Target: the extradiol ring-cleavage dioxygenase LigAB LigA subunit domain-containing protein from Ktedonobacteria.

Target sequence: MSWKMINRILGLASVNQNFRQQLQRDPRATLEAYGFELTSEELEAICSYASLPFLQFCRRLMEDFGQDETIQ

Starting nanobody, numbered sequentially along the chain: QVKLEESGGGLVQAGGSLRLSCAASGRTDDILSYGWFRQTPGKERELVAAIFLILGITHYADSVKGRFTISRDNAKSTVYLQMNSLKPEDTAVYYCAAVLSSNFDQYWGPGTQVTVSS

Predicted complex (target, then binder):
């Protein structure tokens, strides 16, 4: 998962209450409805911590996916 | 839009410290996050540290945990990277990046060279 994608998820969740609530309730459907292109492995990981309190969810997402993108 | 400019790079002996600064200008009220990245010739640019402003979360690469600290000045649009216990492996060009809430695009500074001699 790219740094840009991480910021799109966390950034949108921090400023858009509807997205944040929907993401916590049904992360797979919400990410698909908002047009995020994620692998099955990425979706499963995000869904696995959707029940955590929101800040813990954000920290887990960063721990799992906080890697650099190649600059081409 | 947003302009980023790094400073504070230079030559330092192993075990030493440097403090990098990233000054942001332009649409700075829209910034969601800052990141410090580094790159060596022939390698991918890697994330070193990040700060998410609204969430209040910081993140560090495993290779720098306990040695580097990202922070910012709320009164200024400036983010810092305090680098302690520097190693030759930390030698790289360090880039500041920012992400805007309006479009989630990344903006990059020109980079600052950090060289750690053994």
């Amino acid at each position: 998962m790219s740094w840009k994608m991480i910021n799109r998820i966390l950034g949108l969740a921090s400023v858009n209450q509807n997205f944040r609530q929907q993401l916590q309730r049904d992360p797979r459907a919400t990410l698909e409805a908002y047009g995020f292109e994620l692998t099955s492995e990425e979706l499963e990981a995000i869904c696995s911590y959707a029940s955590l309190p929101f800040l813990q969810f954000c920290r887990r997402l960063m721990e799992d996916f906080g890697q650099d993108e190649t600059i081409q | 839009q947003v302009k980023l400019e790094e400073s504070g790079g230079g030559l330092v002996q192993a075990g030493g410290s440097l403090r990098l600064s990233c000054a942001a200008s332009g649409r700075t009220d829209d910034i969601l996050s800052y990141g410090w990245f580094r790159q060596t010739p022939g390698k991918e640019r890697e994330l070193v540290a990040a700060i998410f402003l609204i969430l209040g979360i910081t993140h560090y690469a495993d290779s720098v945990k306990g040695r580097f600290t990202i922070s910012r000045d709320n009164a200024k649009s400036t983010v810092y990277l305090q680098m302690n216990s520097l190693k030759p492996e930390d030698t790289a060009v360090y880039y500041c990046a920012a992400v805007l809430s309006s479009n989630f695009d990344q903006y990059w500074g020109p980079g600052t060279q950090v060289t750690v001699s053994s």

All structures and effects on binding described here were predicted by a model, not measured in a laboratory.

## Candidate 1: F52D, I57L

In the starting design, the first baseline, CDR2 residue Phe52 lay against target Trp3, Leu10 and Met62, and Ile57 against target Leu55 and Cys58. Mutating both was expected to hurt binding severely. No reliable binding pose emerged, plausibly because aspartate brought a charge into a hydrophobic patch, although the mutations were not separated.

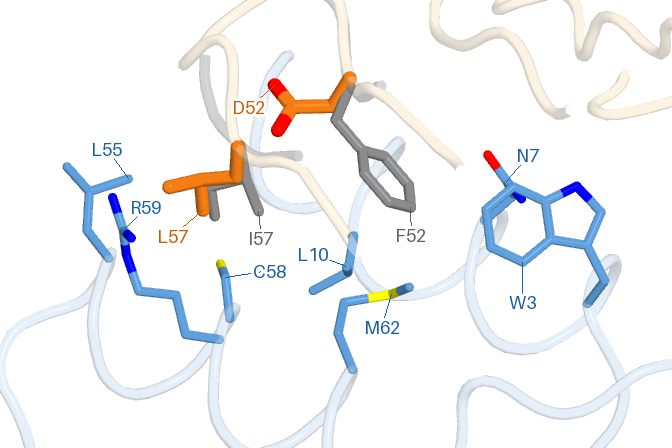
F52D and I57L overlaid on the baseline pose near target Trp3, Leu10, Cys58 and Met62, with old side chains gray, new ones orange and target residues blue. The close-ups each come from a single predicted structure, whose polar contacts are dashed; the text counts only contacts that most of the models share.

## Candidate 2: F104Y, Q106A

In CDR3, Phe104 contacted target Arg8, Gly11 and Leu12, while Gln106 grazed Trp3 and Lys4. The pair was expected to make little difference, so the baseline stayed. Tyr104 lay against target Lys4, Asn7 and Arg8, and Ala106 had no consistent partner, suggesting an even trade of contacts.

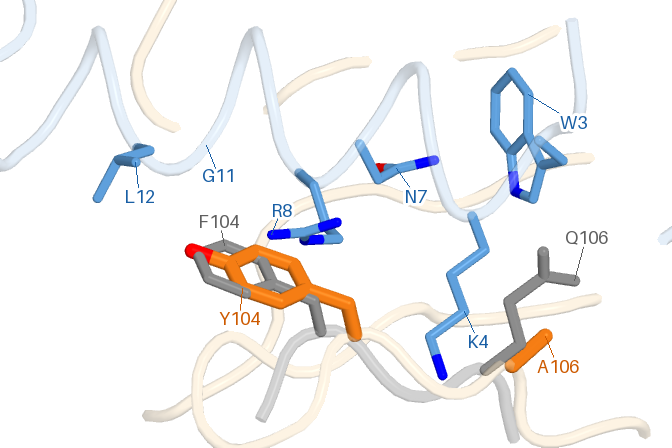
F104Y and Q106A beside target Trp3, Lys4, Asn7 and Arg8.

## Candidate 3: V99P

Val99 of CDR3 rested on target Asn7. Proline there was expected to hurt badly, and the nanobody could not be placed with confidence. Proline restricts the backbone and lacks an amide hydrogen, so it may have distorted the base of the loop.

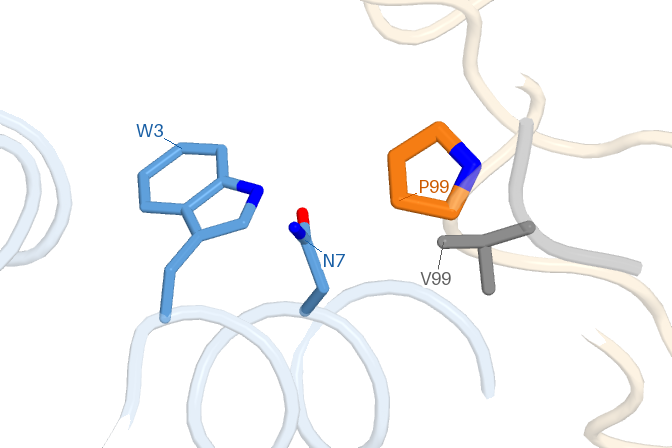
V99P near target Trp3 and Asn7.

## Candidate 4: L32F, F104Y

Leu32 of CDR1 touched target Gly11, and Phe104 touched Arg8, Gly11 and Leu12. Together the mutations were expected to help, and both entered the baseline.

Phe32 covered target Asn7, Leu10 and Gly11. Tyr104 met Lys4, Asn7, Arg8 and Gly11 and hydrogen-bonded to the Leu12 backbone, while binder Ile54 lost contact with target Ser14. Having no side chain, Gly11 probably left room for rings against the helix. F104Y had brought no gain alongside Q106A, so its value may depend on the accompanying mutation.

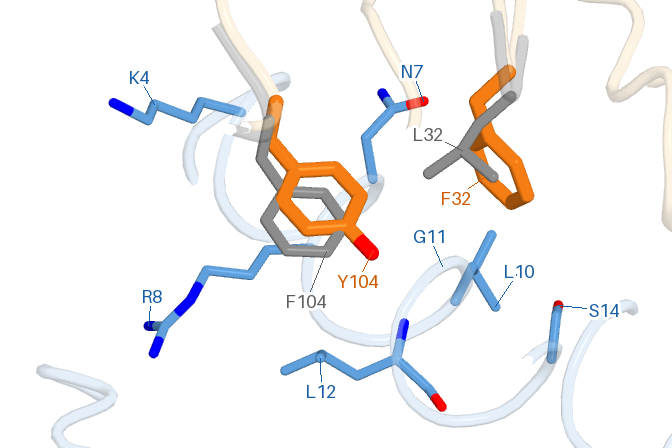
L32F and F104Y around target Asn7, Arg8, Leu10, Gly11 and Leu12.

## Candidate 5: F32M, F52T

Binder Phe32 sat on target Asn7, Leu10 and Gly11, and Phe52 on Trp3, Leu10 and Met62. Replacing both rings was expected to hurt greatly. The model found no dependable pose, perhaps because flexible methionine and small threonine covered the area around target Leu10 poorly.

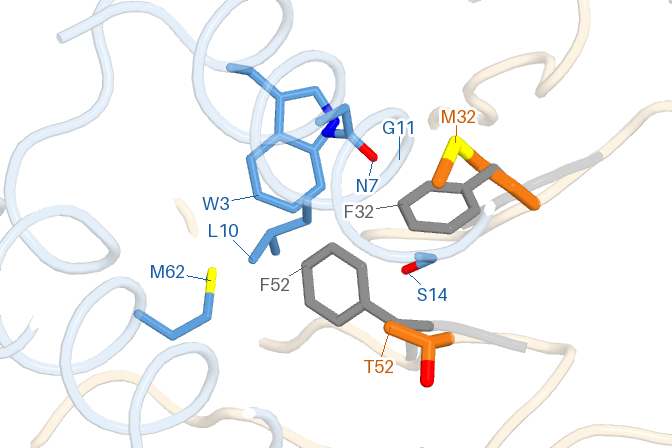
F32M and F52T overlaid on the baseline pose near target Trp3, Leu10, Gly11 and Met62.

## Candidate 6: A50V, H59F

In CDR2, Ala50 touched target Trp3 and His59 touched Met62. This combination was expected to hurt severely and left the pose uncertain. Branched valine may have crowded Trp3, but either mutation could have been responsible.

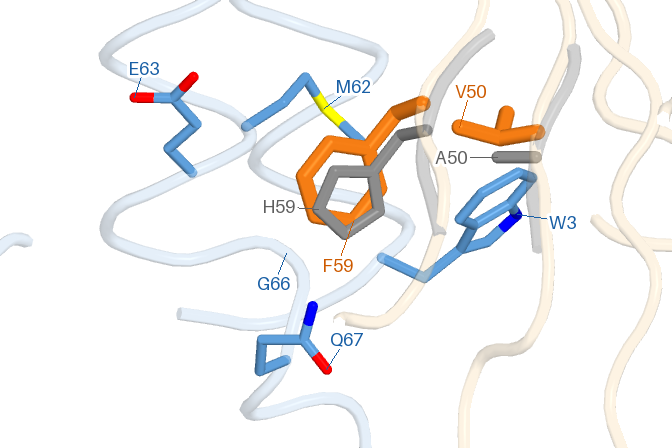
A50V and H59F with target Trp3, Met62, Gly66 and Gln67.

## Candidate 7: S33F, I57L

Ser33 of CDR1 hydrogen-bonded to target Asn7, and binder Ile57 now lay against Cys58 and Arg59. The mutations were expected to hurt a great deal, with no convincing complex. Phenylalanine could not supply serine's hydroxyl and may have been too large for the site.

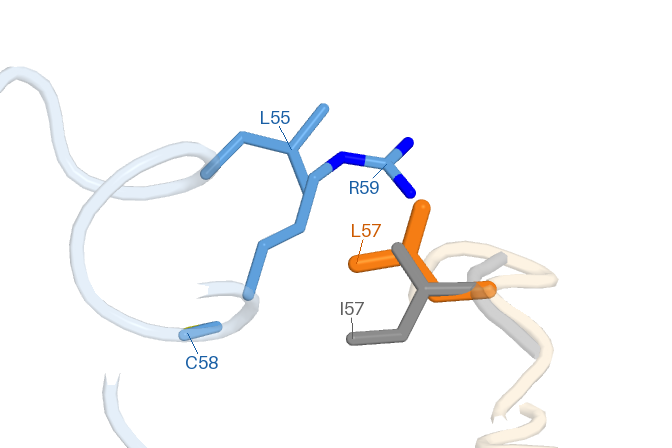
I57L overlaid on the baseline pose beside target Leu55, Cys58 and Arg59.

## Candidate 8: S33T, L55F

Binder Ser33 bonded to target Asn7, while binder Leu55 nestled against Leu10, Phe54 and Cys58. Changing the two was expected to hurt badly, and the placement became unreliable. Threonine retained a hydroxyl, so crowding by its methyl group or by the new ring seemed a possible cause.

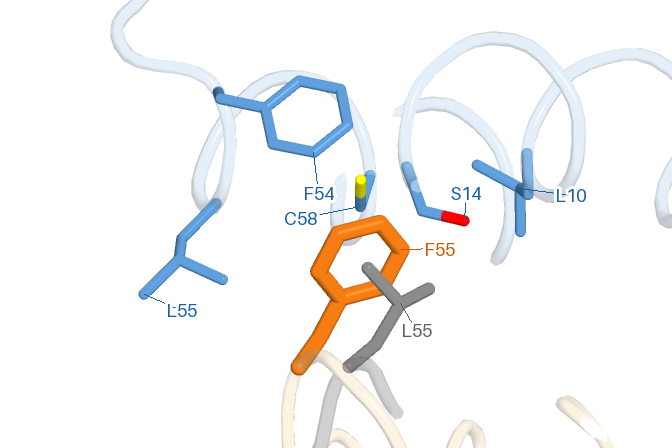
L55F near target Leu10, Phe54 and Cys58.

## Candidate 9: S33N, Y104T

Binder Ser33 and Tyr104 made hydrogen bonds to target Asn7 and the Leu12 backbone, respectively. Their replacement was expected to hurt severely. No trustworthy pose remained. Threonine was probably too short to stand in for tyrosine, and asparagine may not have fitted serine's space.

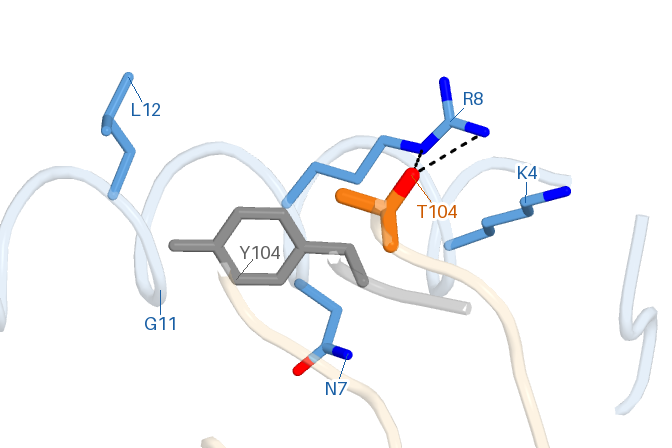
Y104T beside target Lys4, Asn7, Arg8, Gly11 and Leu12.

## Candidate 10: I57Y, Y104D

Binder Ile57 contacted target Cys58 and Arg59, and Tyr104 stretched along the helix from Lys4 to Leu12. This pair was expected to hurt greatly and gave no clear binding mode. Despite the nearby positive charges of target Lys4 and Arg8, aspartate may not have compensated for the lost ring. Bulk at binder position 57 could also have contributed.

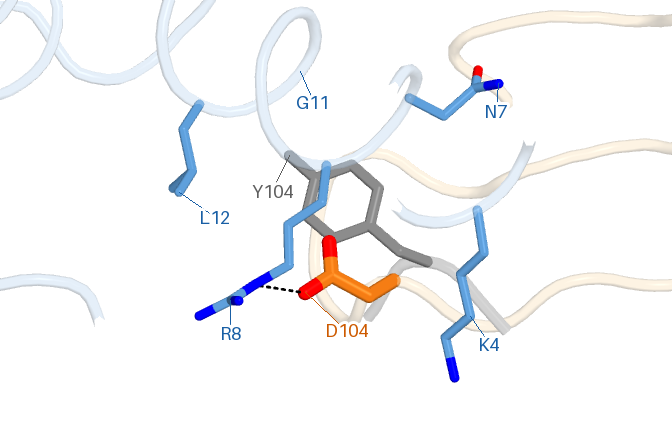
Y104D with target Lys4, Asn7, Arg8, Gly11 and Leu12.

## Candidate 11: I57L

Binder Ile57, against target Cys58 and Arg59, was mutated alone. Leucine was expected to help and joined the baseline.

It kept the same partners, while framework Arg45 lost contact with target Ile71, so the contacts did not explain the gain. The result did point to S33F as the damaging mutation in candidate 7.

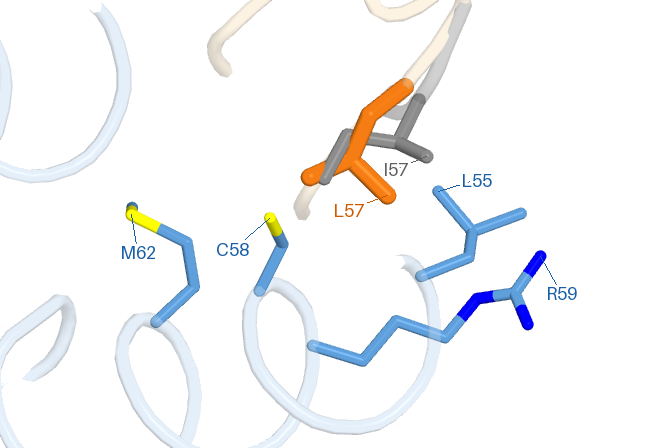
I57L near target Leu55, Cys58, Arg59 and Met62.

## Candidate 12: F32S, S33Y

In CDR1, Phe32 covered target Asn7, Leu10 and Gly11, next to the bond between Ser33 and Asn7. The mutations were expected to hurt badly, leaving no credible pose. Moving the bulk one position along may have opened a gap over Gly11 while crowding Asn7.

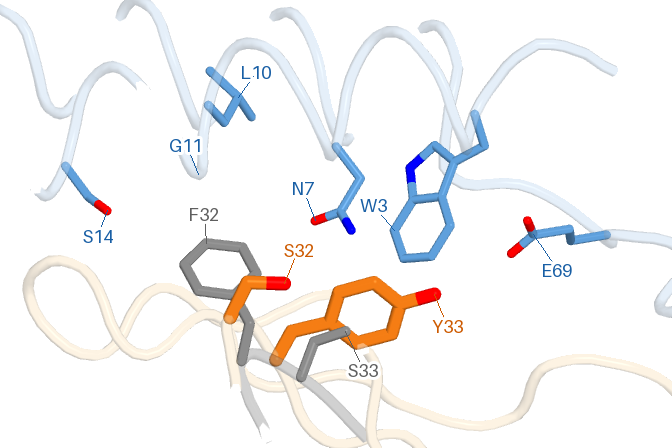
F32S and S33Y around target Trp3, Asn7, Leu10 and Gly11.

## Candidate 13: L55I, H59F

Binder Leu55 touched target Leu10, Phe54 and Cys58, and His59 touched Met62. The pair was expected to help, and this candidate became the baseline.

Ile55 kept those partners, while Phe59 reached target Gly66 and Gln67 as well as Met62. Binder Leu57 also gained contact with target Leu55, and binder Ala61 with Gln67. Broader packing was the likely benefit, though neither mutation was isolated. In hindsight, A50V looked the likelier problem in candidate 6.

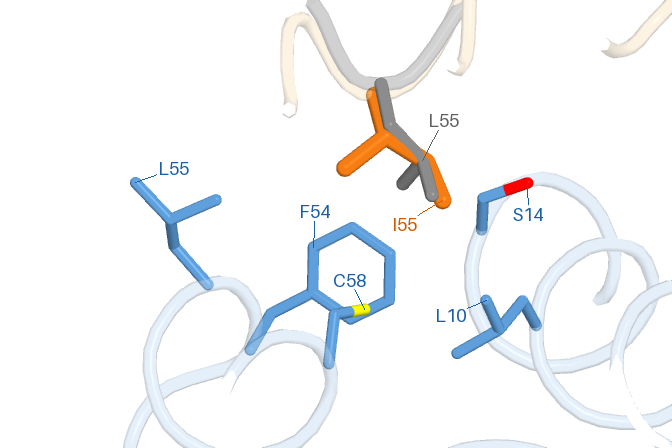
L55I beside target Leu10, Phe54 and Cys58.

## Candidate 14: I54H, L57V

In CDR2, Ile54 rested on target Val15, and Leu57 on target Leu55, Cys58 and Arg59. These mutations were expected to hurt and were not kept. His54 made no lasting contact, and Val57 only brushed target Leu55 and Cys58. A more polar side chain and a shorter one probably thinned the hydrophobic packing.

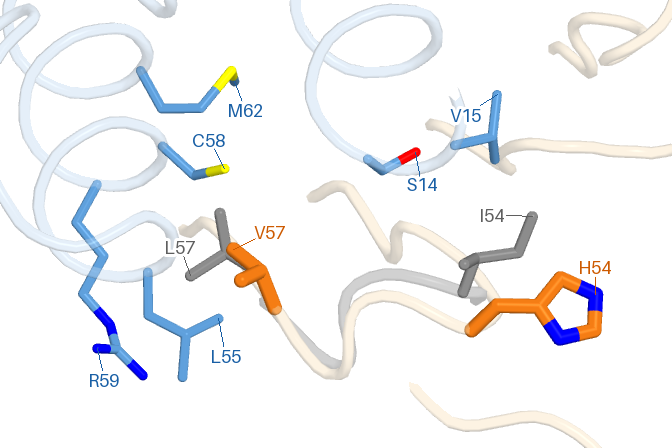
I54H and L57V with target Val15, Leu55, Cys58 and Arg59.

## Candidate 15: F52N

Binder Phe52 bridged target Trp3, Leu10 and Met62. By itself, asparagine was expected to hurt severely, and no reliable pose was found. As with aspartate and threonine earlier, a small polar side chain probably could not fill this hydrophobic site, even without a charge.

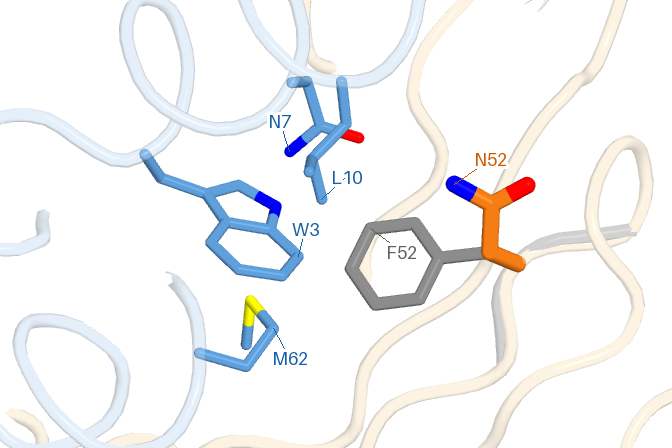
F52N overlaid on the baseline pose near target Trp3, Asn7, Leu10 and Met62.

## Candidate 16: S33W, I54P

Binder Ser33 hydrogen-bonded to target Asn7, and Ile54 touched Val15. Mutating both was expected to hurt greatly. The model could not settle on a complex, possibly because tryptophan was too large or proline bent CDR2.

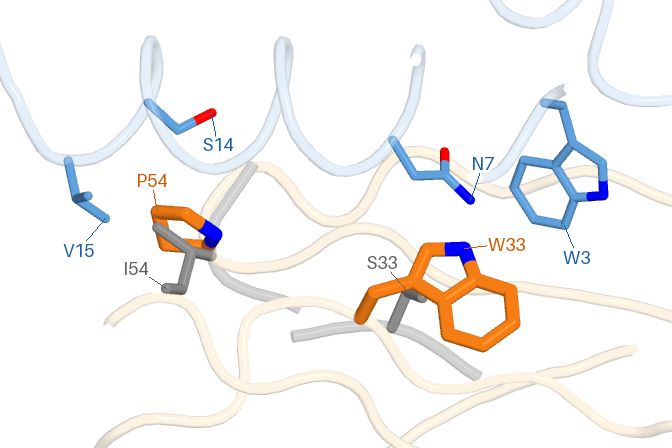
S33W and I54P near target Trp3, Asn7, Ser14 and Val15.

## Candidate 17: S33H, D105W

Binder Ser33 held its bond to target Asn7, while Asp105 of CDR3 only skimmed Lys4. The combination was expected to hurt badly, with the pose again in doubt. Histidine may have overfilled serine's site, although an effect of the new tryptophan could not be excluded.

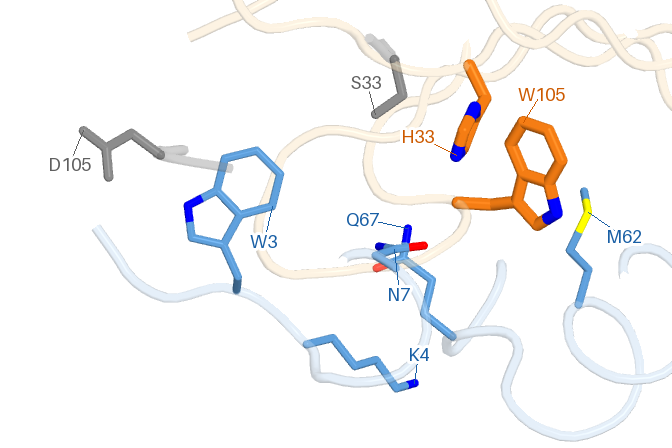
S33H and D105W beside target Trp3, Lys4 and Asn7.

## What the predictions favored

Candidate 13 was the best design, carrying L32F, L55I, I57L, H59F and F104Y. It was predicted to bind far better than the starting nanobody, with a confidently modelled interface.

Final sequence: QVKLEESGGGLVQAGGSLRLSCAASGRTDDIFSYGWFRQTPGKERELVAAIFLIIGLTFYADSVKGRFTISRDNAKSTVYLQMNSLKPEDTAVYYCAAVLSSNYDQYWGPGTQVTVSS

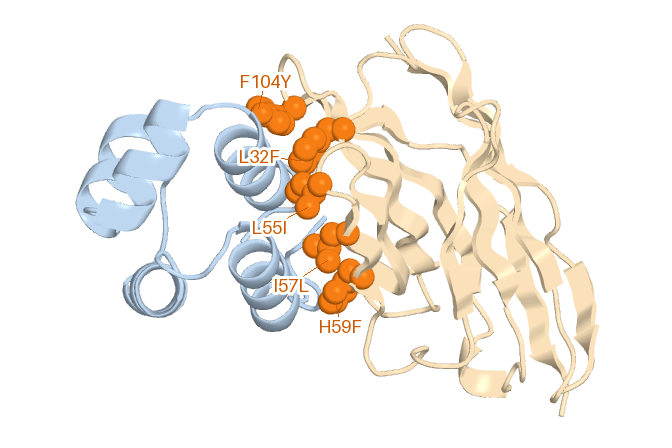
The whole final complex, with the target pale blue, the binder pale orange and side chains that differ from the start as orange spheres.

The predictions favored aromatic side chains against the target's helices. Binder Phe52 spanned target Trp3, Leu10 and Met62, while Phe32 and Tyr104 lay over Asn7 and Gly11, with the tyrosine also bonding to the Leu12 backbone. Binder Phe59 extended the interface toward target Gln67. Aliphatic CDR2 residues suited the neighboring surface, with Ile54 on target Val15, Ile55 on Leu10, Phe54 and Cys58, and Leu57 on Leu55, Cys58 and Arg59. Only I57L was shown to improve the prediction alone, as the other gains came in pairs.

The predictions also favored keeping small residues at binder Ser33 and, less certainly, Ala50. Every candidate that replaced Ser33 fared far worse, although each carried a second mutation. The clearest things to avoid were a small polar residue at binder position 52 and proline at 99. Paired mutations also argued against removing the rings at 32 and 104 or adding rings at 55 and 57.